One aspartate stands out on this target, a DUF2789 domain-containing protein from Pseudomonadota. It sits in a loop between two helices, and three arginines of the starting antibody Fv reach toward it, with a fourth from the partner chain.

Target: MDTTPHSMETLFAQLGLPNDLPSIERFIATCGHLDNGLPLHEARFWTPAQAAFLRDAVTQDADWAETVDALNTRLHARPRTA

Starting Fv: VH: QVQLVQSGAEVKKPGSSVKVSCKASGGTSSYNRYSWVRQAPGQGLEWMGWILDTYRLTNYAQKFQGRVIITADESSNTAYMELNSLKSEDTAVYYCAKRYNRRDSPYGHSLRGVLAIWGQGTMVTVSS VL: DIVLTQTPLSLPVSLGDQASISCRSSQSILNSEGHTDLHWYLQKPGQSPKLLIYKVSNRASGVPDRFSGSGSGTDFTLKISRVEAEDLGVYFCSQRGEKATITFGAGTKLELK

Predicted complex (target, then binder):
Amino acid sequence: MDTTPHSMETLFAQLGLPNDLPSIERFIATCGHLDNGLPLHEARFWTPAQAAFLRDAVTQDADWAETVDALNTRLHARPRTA
Amino acid sequence: QVQLVQSGAEVKKPGSSVKVSCKASGGTSSYNRYSWVRQAPGQGLEWMGWILDTYRLTNYAQKFQGRVIITADESSNTAYMELNSLKSEDTAVYYCAKRYNRRDSPYGHSLRGVLAIWGQGTMVTVSS
Amino acid sequence: DIVLTQTPLSLPVSLGDQASISCRSSQSILNSEGHTDLHWYLQKPGQSPKLLIYKVSNRASGVPDRFSGSGSGTDFTLKISRVEAEDLGVYFCSQRGEKATITFGAGTKLELK
């Protein structure tokens, strides 16, 4: 069995995105604020392959599922006002 | 601790529909996968389908495709199972069940694919 | 569809006996992530099913060590080393398939002779 960690960094690598912490934070800041009720995989900024991977991870209740759900939560968070 | 409480017993006529509710308490309010499982008197367990409420995703067992509708209301932590075109062979106890999420789990991790939490069951009787 | 075949369907015992219940799947249930999602539930009379063993051999919280699960591939076994009165009821094996589908065996009723 592969013991590859299922972390936010490895999720971004799996999605083909820059996976260092500053890049992850920038992605969330830029692409966040998803409307309530919009599932993560339905956001328009994903490629079809990215959307399918995200949807399949939660559909299958796969090893990735909780990490994908954490990303969903972060992309729905409202930014703090200054 | 997570609990599932279901709506009360129902008596229905053939051809009608039934809608059973399942309210979750004591757990997280999101990422809840509710399964519905039925058991005819003296018989085994039969999985009907699931809903994943956060993602508006469902999956139905082939036997029930076209007759079952599973829905959820995230704001009330409640899932519903509706079975249409009832027949006498649909007489059964209907259970909702779900797995632990990591934050709810006494194991310190989720038990994906494991129905660890069960409702008390709802008897549905279909008779003329 | 995967079929789980339990044997025996009825298992009469005396208290203190060892009991053994078989669950055989129609095909291997090792999934693409390397997990064997074969689980056991106990349903006592008038109660909902309760988780007993998950992923072949792991006891659920509060399950005594007289219960053990084993197996691989298509053949799985639940053993009770010394049956107690509280162990009576119906045992179901189950598996999780693709898209988190679930299949149950027909059940094995553990009952007093």

That aspartate is D61. Antibody residues are labelled HC (heavy chain) or LC (light chain) and numbered sequentially along each chain; unlabelled residues are the target's. Every structure and binding effect here is computed, not measured.

## Mutant 1: HC 52 and LC 35

We begin with L to F at HC position 52 and H to F at LC position 35. The leucine rests on V58, and the histidine hydrogen-bonds to D63. With both mutations, the binder is predicted to bind far less avidly. No reliable pose emerges, so crowding near V58 and a lost hydrogen bond are only guesses.

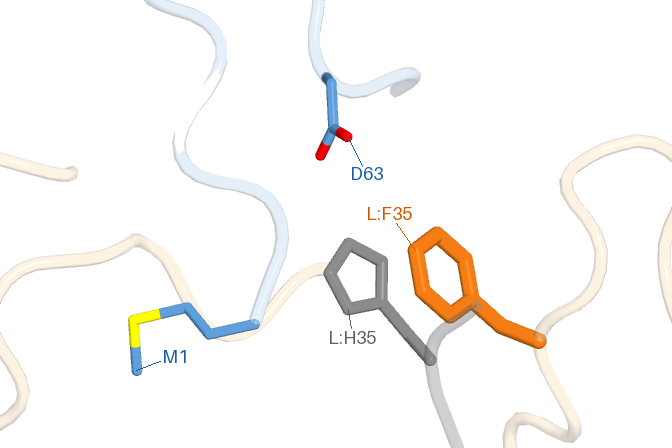
H to F at LC position 35 beside M1 and D63, with the old side chain gray, the new one orange and the target blue. Each close-up shows one of several predicted models, with close polar atoms joined by dashes; some don't hold up in repeat predictions, and the text doesn't count them.

## Mutant 2: HC 113

G to N at HC position 113 replaces a CDR-H3 glycine that grazes D61. Predicted affinity seems about the same, so the start remains the running best. The asparagine hydrogen-bonds to the backbone of Q60 and D61, but HC R33 loses its salt bridge to D61, perhaps cancelling the gain.

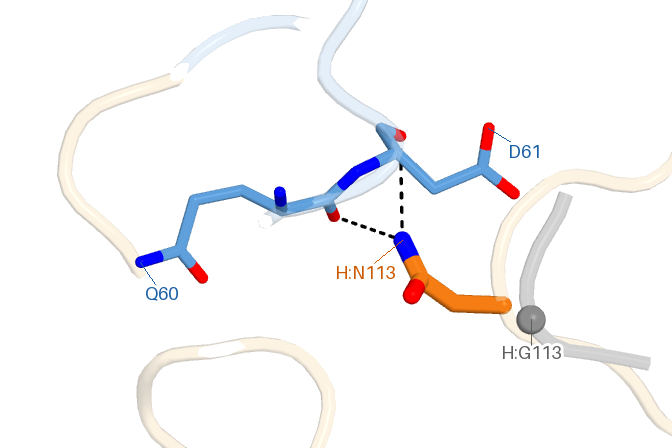
G to N at HC position 113, with Q60 and D61.

## Mutant 3: HC 109 and 113

H to Y at HC position 109 changes a residue with no stable contact, while G to R at HC position 113 revisits that glycine. Here the pair raises predicted binding and becomes the running best. The tyrosine lies against T3, T4 and P5 and hydrogen-bonds to D63. The arginine sits against D61 and bonds to its backbone. Added surface and positive charge near an acidic loop could both help.

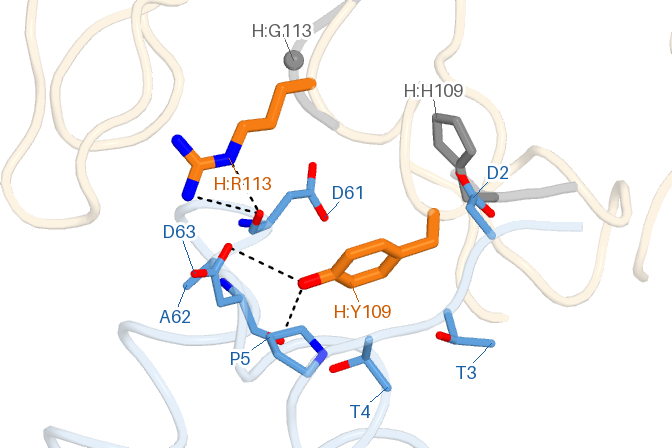
H to Y at HC position 109 and G to R at HC position 113 near D2 to P5 and D61 to D63, with the old binder overlaid on the new pose.

## Mutant 4: HC 52

L to W at HC position 52 enlarges the CDR-H2 residue on V58. In the model, this appears to compromise binding badly. Tryptophan reaches V58 and D61, but HC R33 and HC Y55 lose contacts with T59 and H41. As with phenylalanine earlier, the ring may be too bulky.

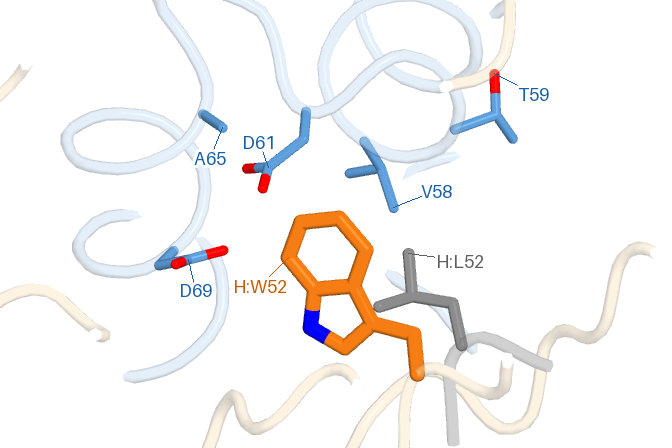
L to W at HC position 52, with V58, T59 and D61.

## Mutant 5: HC 55 and LC 96

Next come Y to I at HC position 55 and R to D at LC position 96. The tyrosine touches P39, H41, V58 and N72 and hydrogen-bonds to D69; the arginine forms a salt bridge with D61. The pair appears highly detrimental to predicted binding. The pose shifts, isoleucine touches only D69, and aspartate finds no lasting partner. Lost packing and charge repulsion are both plausible causes.

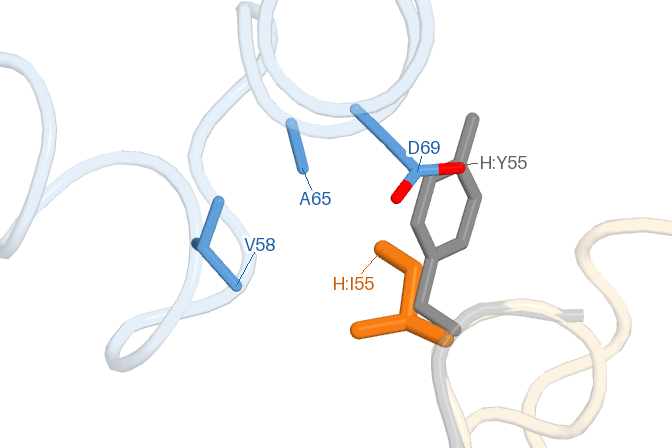
Y to I at HC position 55 near V58, A65 and D69, with the old binder overlaid on the new pose.

## Mutant 6: HC 99

R to F at HC position 99 changes another salt-bridge partner of D61. With it, the binder is expected to bind much less avidly. Phenylalanine makes no steady contact. HC R112 picks up a bridge to D61, but that apparently cannot replace the charge at this spot.

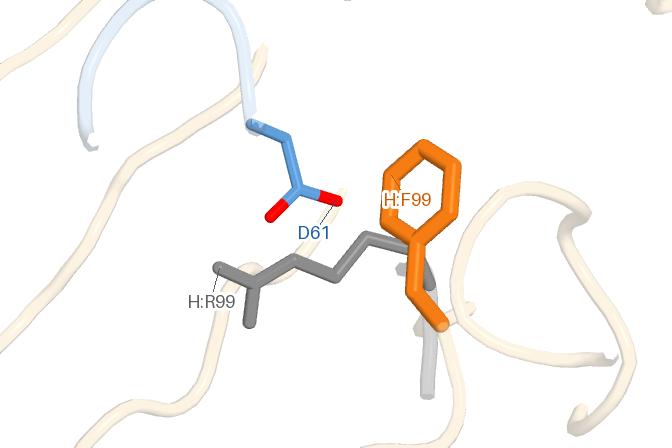
R to F at HC position 99, with D61.

## Mutant 7: HC 55 and 112

Y to D at HC position 55 accompanies R to Q at HC position 112. The tyrosine spans P39 to N72 across the site, while the arginine bridges to D63 and bonds to the backbone of D61 and A62. This mutant's predicted affinity is far lower. The pose moves, and both new residues merely brush the target. Either loss could matter, and aspartate seems ill suited beside D69.

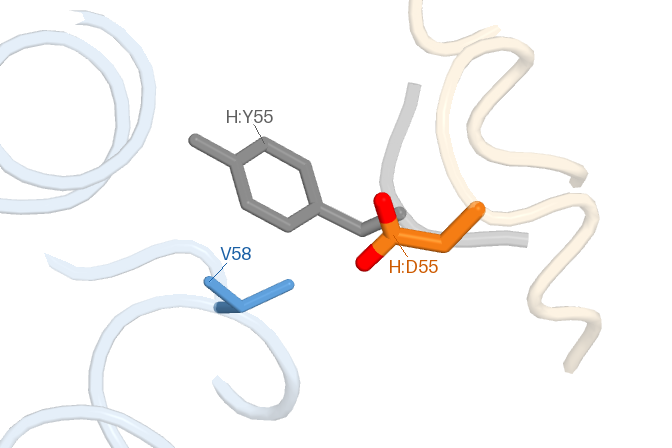
Y to D at HC position 55 near V58, with the old binder overlaid on the new pose.

## Mutant 8: HC 108 and 109

G to D at HC position 108 alters a glycine skimming D2. Y to F at HC position 109 removes the hydroxyl from the ring lying on T3 to P5 and D63. Together they keep predicted binding steady and are not retained. Aspartate touches M1, and phenylalanine keeps the packing without the D63 hydrogen bond, suggesting that the hydroxyl is dispensable.

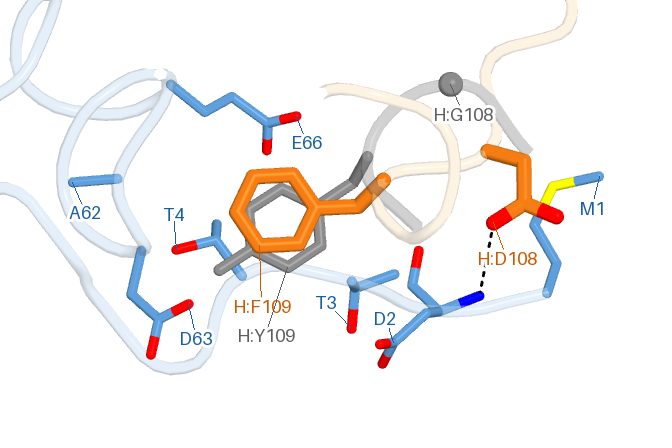
G to D at HC position 108 and Y to F at HC position 109, with M1 to T4, D63 and E66.

## Mutant 9: HC 55 and 113

Y to L at HC position 55 swaps the ring that bonds to D69, and R to M at HC position 113 swaps an arginine against D61. By the calculation, the pair appears to weaken binding severely. Leucine keeps only P39 and V58, while methionine still touches D61 but carries no charge. The two effects cannot be separated.

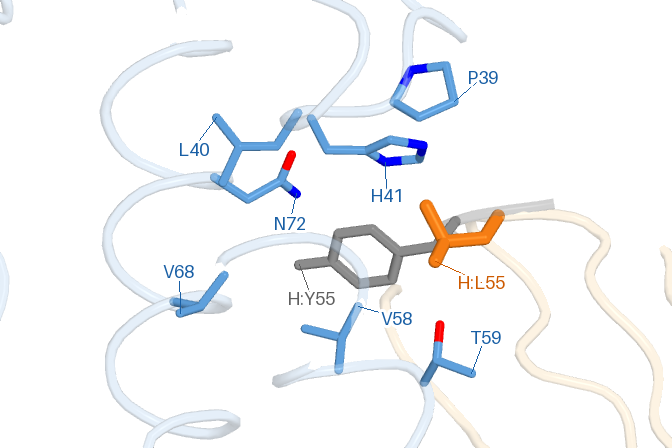
Y to L at HC position 55, with P39, H41, V58 and N72.

## Mutant 10: HC 33 and 102

R to E at HC position 33 reverses a charge that pairs with D61 and bonds to the backbone of V58 and T59. R to K at HC position 102 changes a contact with E66. The pair appears inconsequential for predicted binding and is set aside. Neither new residue holds a contact, and the pose shifts. New hydrogen bonds from HC Y31 to D69, N72 and T73 may compensate.

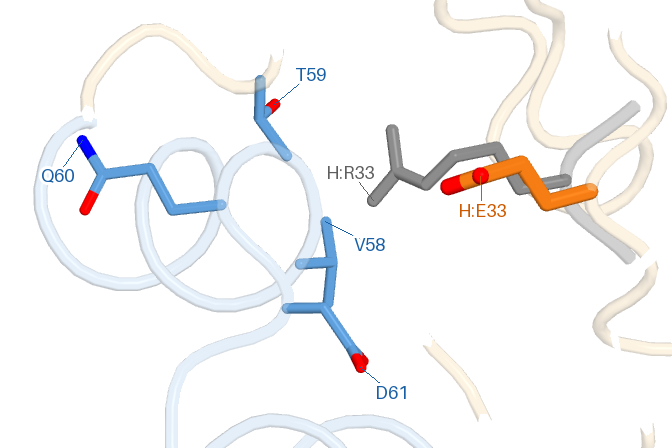
R to E at HC position 33, with V58 through D61.

## Mutant 11: HC 107

Y to S at HC position 107 trims a ring resting on M1. The binder is predicted to bind much as before, and the running best stands. Serine only grazes D2, so the contact at the target's very tip probably adds little.

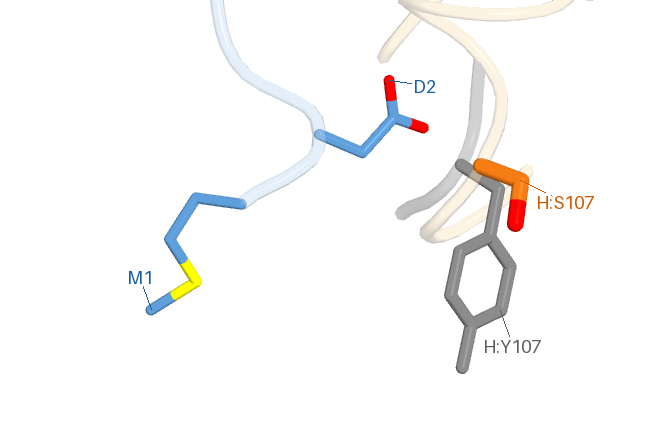
Y to S at HC position 107, with M1 and D2.

## Mutant 12: HC 113

R to T at HC position 113 shortens the side chain against D61, this time on its own. Computed affinity is much lower than the running best's. Threonine has no stable contact, and HC L57 slips off H41 and R55. Arginine's reach and charge probably matter in this design, although the start managed with glycine.

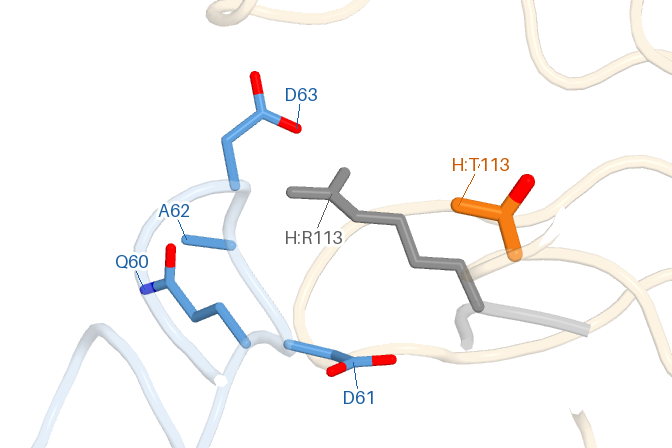
R to T at HC position 113, with Q60 through D63.

## Mutant 13: HC 112

R to Y at HC position 112 replaces the arginine bonded to D61, A62 and D63. Here the mutation lowers predicted binding. Tyrosine lies against D61 and A65 without the salt bridge or backbone hydrogen bonds, which suggests that packing alone is a poor substitute on this acidic loop.

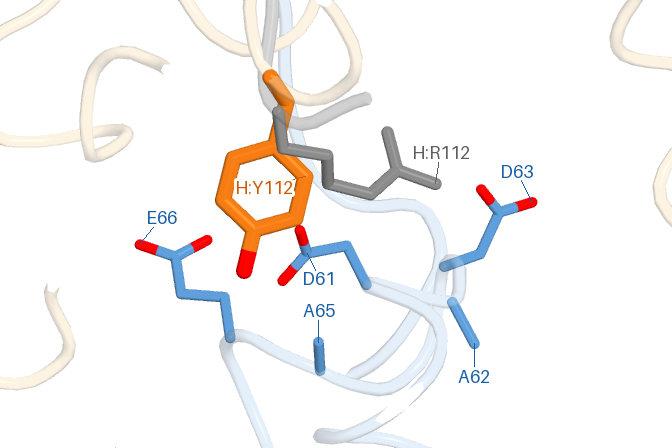
Y in place of R at HC position 112, with D61, A62, D63 and A65.

## Mutant 14: HC 31

Y to I at HC position 31 changes a CDR-H1 residue leaning on D69. In the model it appears to boost binding, and it becomes the running best. Isoleucine keeps that contact, while HC R112 gains salt bridges to D61 and D69. The smaller side chain may make room for the arginine.

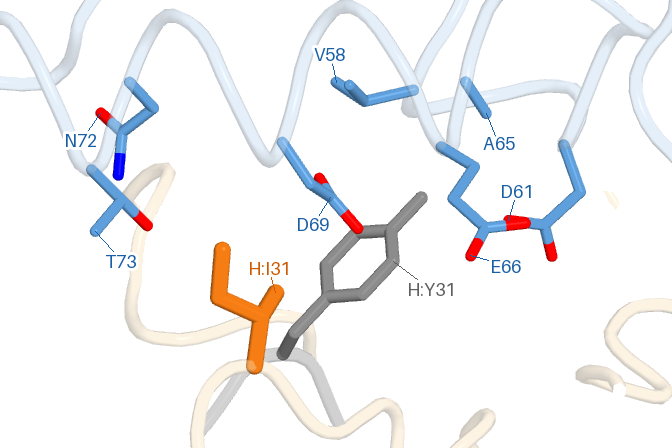
Y to I at HC position 31, with D61, A65 and D69.

## Mutant 15: HC 33 and 110

R to I at HC position 33 changes the partner of V58, T59 and D61, and S to T at HC position 110 changes a hydrogen-bond partner of E66. The pair appears very detrimental to predicted binding. The pose shifts, isoleucine merely rests on D61, threonine loses E66, and HC R112 loses D69. Since mutant 10 tolerated losing HC R33, that loss alone may not explain it.

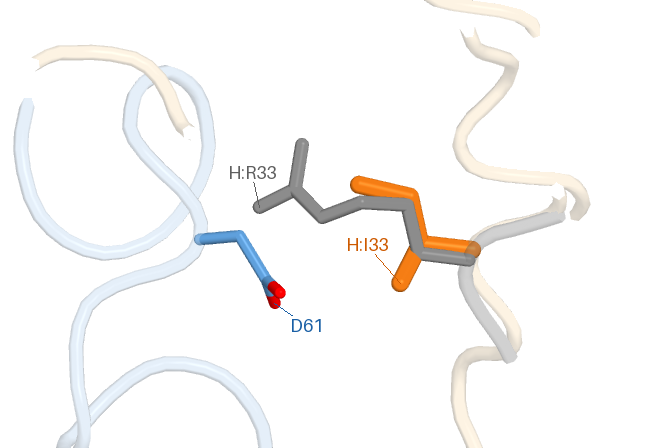
R to I at HC position 33 near D61, with the old binder overlaid on the new pose.

## What the target wants

The best design comes from mutant 14 and is predicted to bind better than the start. It carries three HC mutations: Y to I at position 31, H to Y at position 109 and G to R at position 113.

Final Fv: VH: QVQLVQSGAEVKKPGSSVKVSCKASGGTSSINRYSWVRQAPGQGLEWMGWILDTYRLTNYAQKFQGRVIITADESSNTAYMELNSLKSEDTAVYYCAKRYNRRDSPYGYSLRRVLAIWGQGTMVTVSS VL: DIVLTQTPLSLPVSLGDQASISCRSSQSILNSEGHTDLHWYLQKPGQSPKLLIYKVSNRASGVPDRFSGSGSGTDFTLKISRVEAEDLGVYFCSQRGEKATITFGAGTKLELK

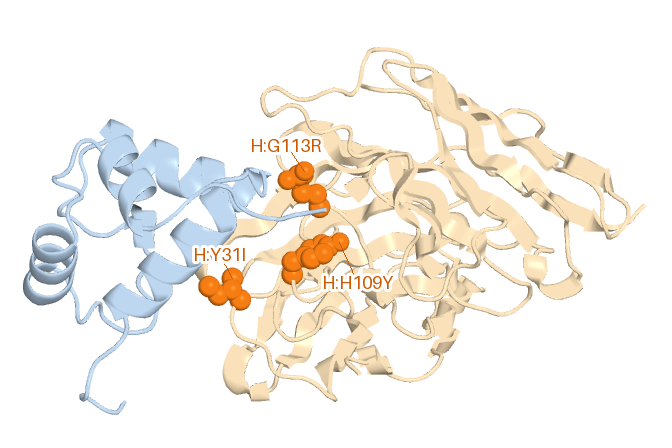
The final complex, with the target pale blue, the binder pale orange and the changed side chains as orange spheres.

Above all, the predictions favor arginines around D61 and its acidic neighbours. Single mutations support HC R99, HC R112 and HC R113. LC R96 and HC R33 also bridge to D61, but were changed only in pairs, with mixed results for HC R33.

Around V58, they favor a modest hydrophobic residue at HC position 52 and probably tyrosine at HC position 55, whose three replacements all fared badly, though never alone. Isoleucine is preferred to tyrosine at HC position 31, and either tyrosine or phenylalanine appears to serve at HC position 109. HC positions 107 and 108 look tolerant.

The changes to avoid, by these predictions, are large rings at HC position 52 and neutral replacements for the arginines at HC positions 99, 112 and 113.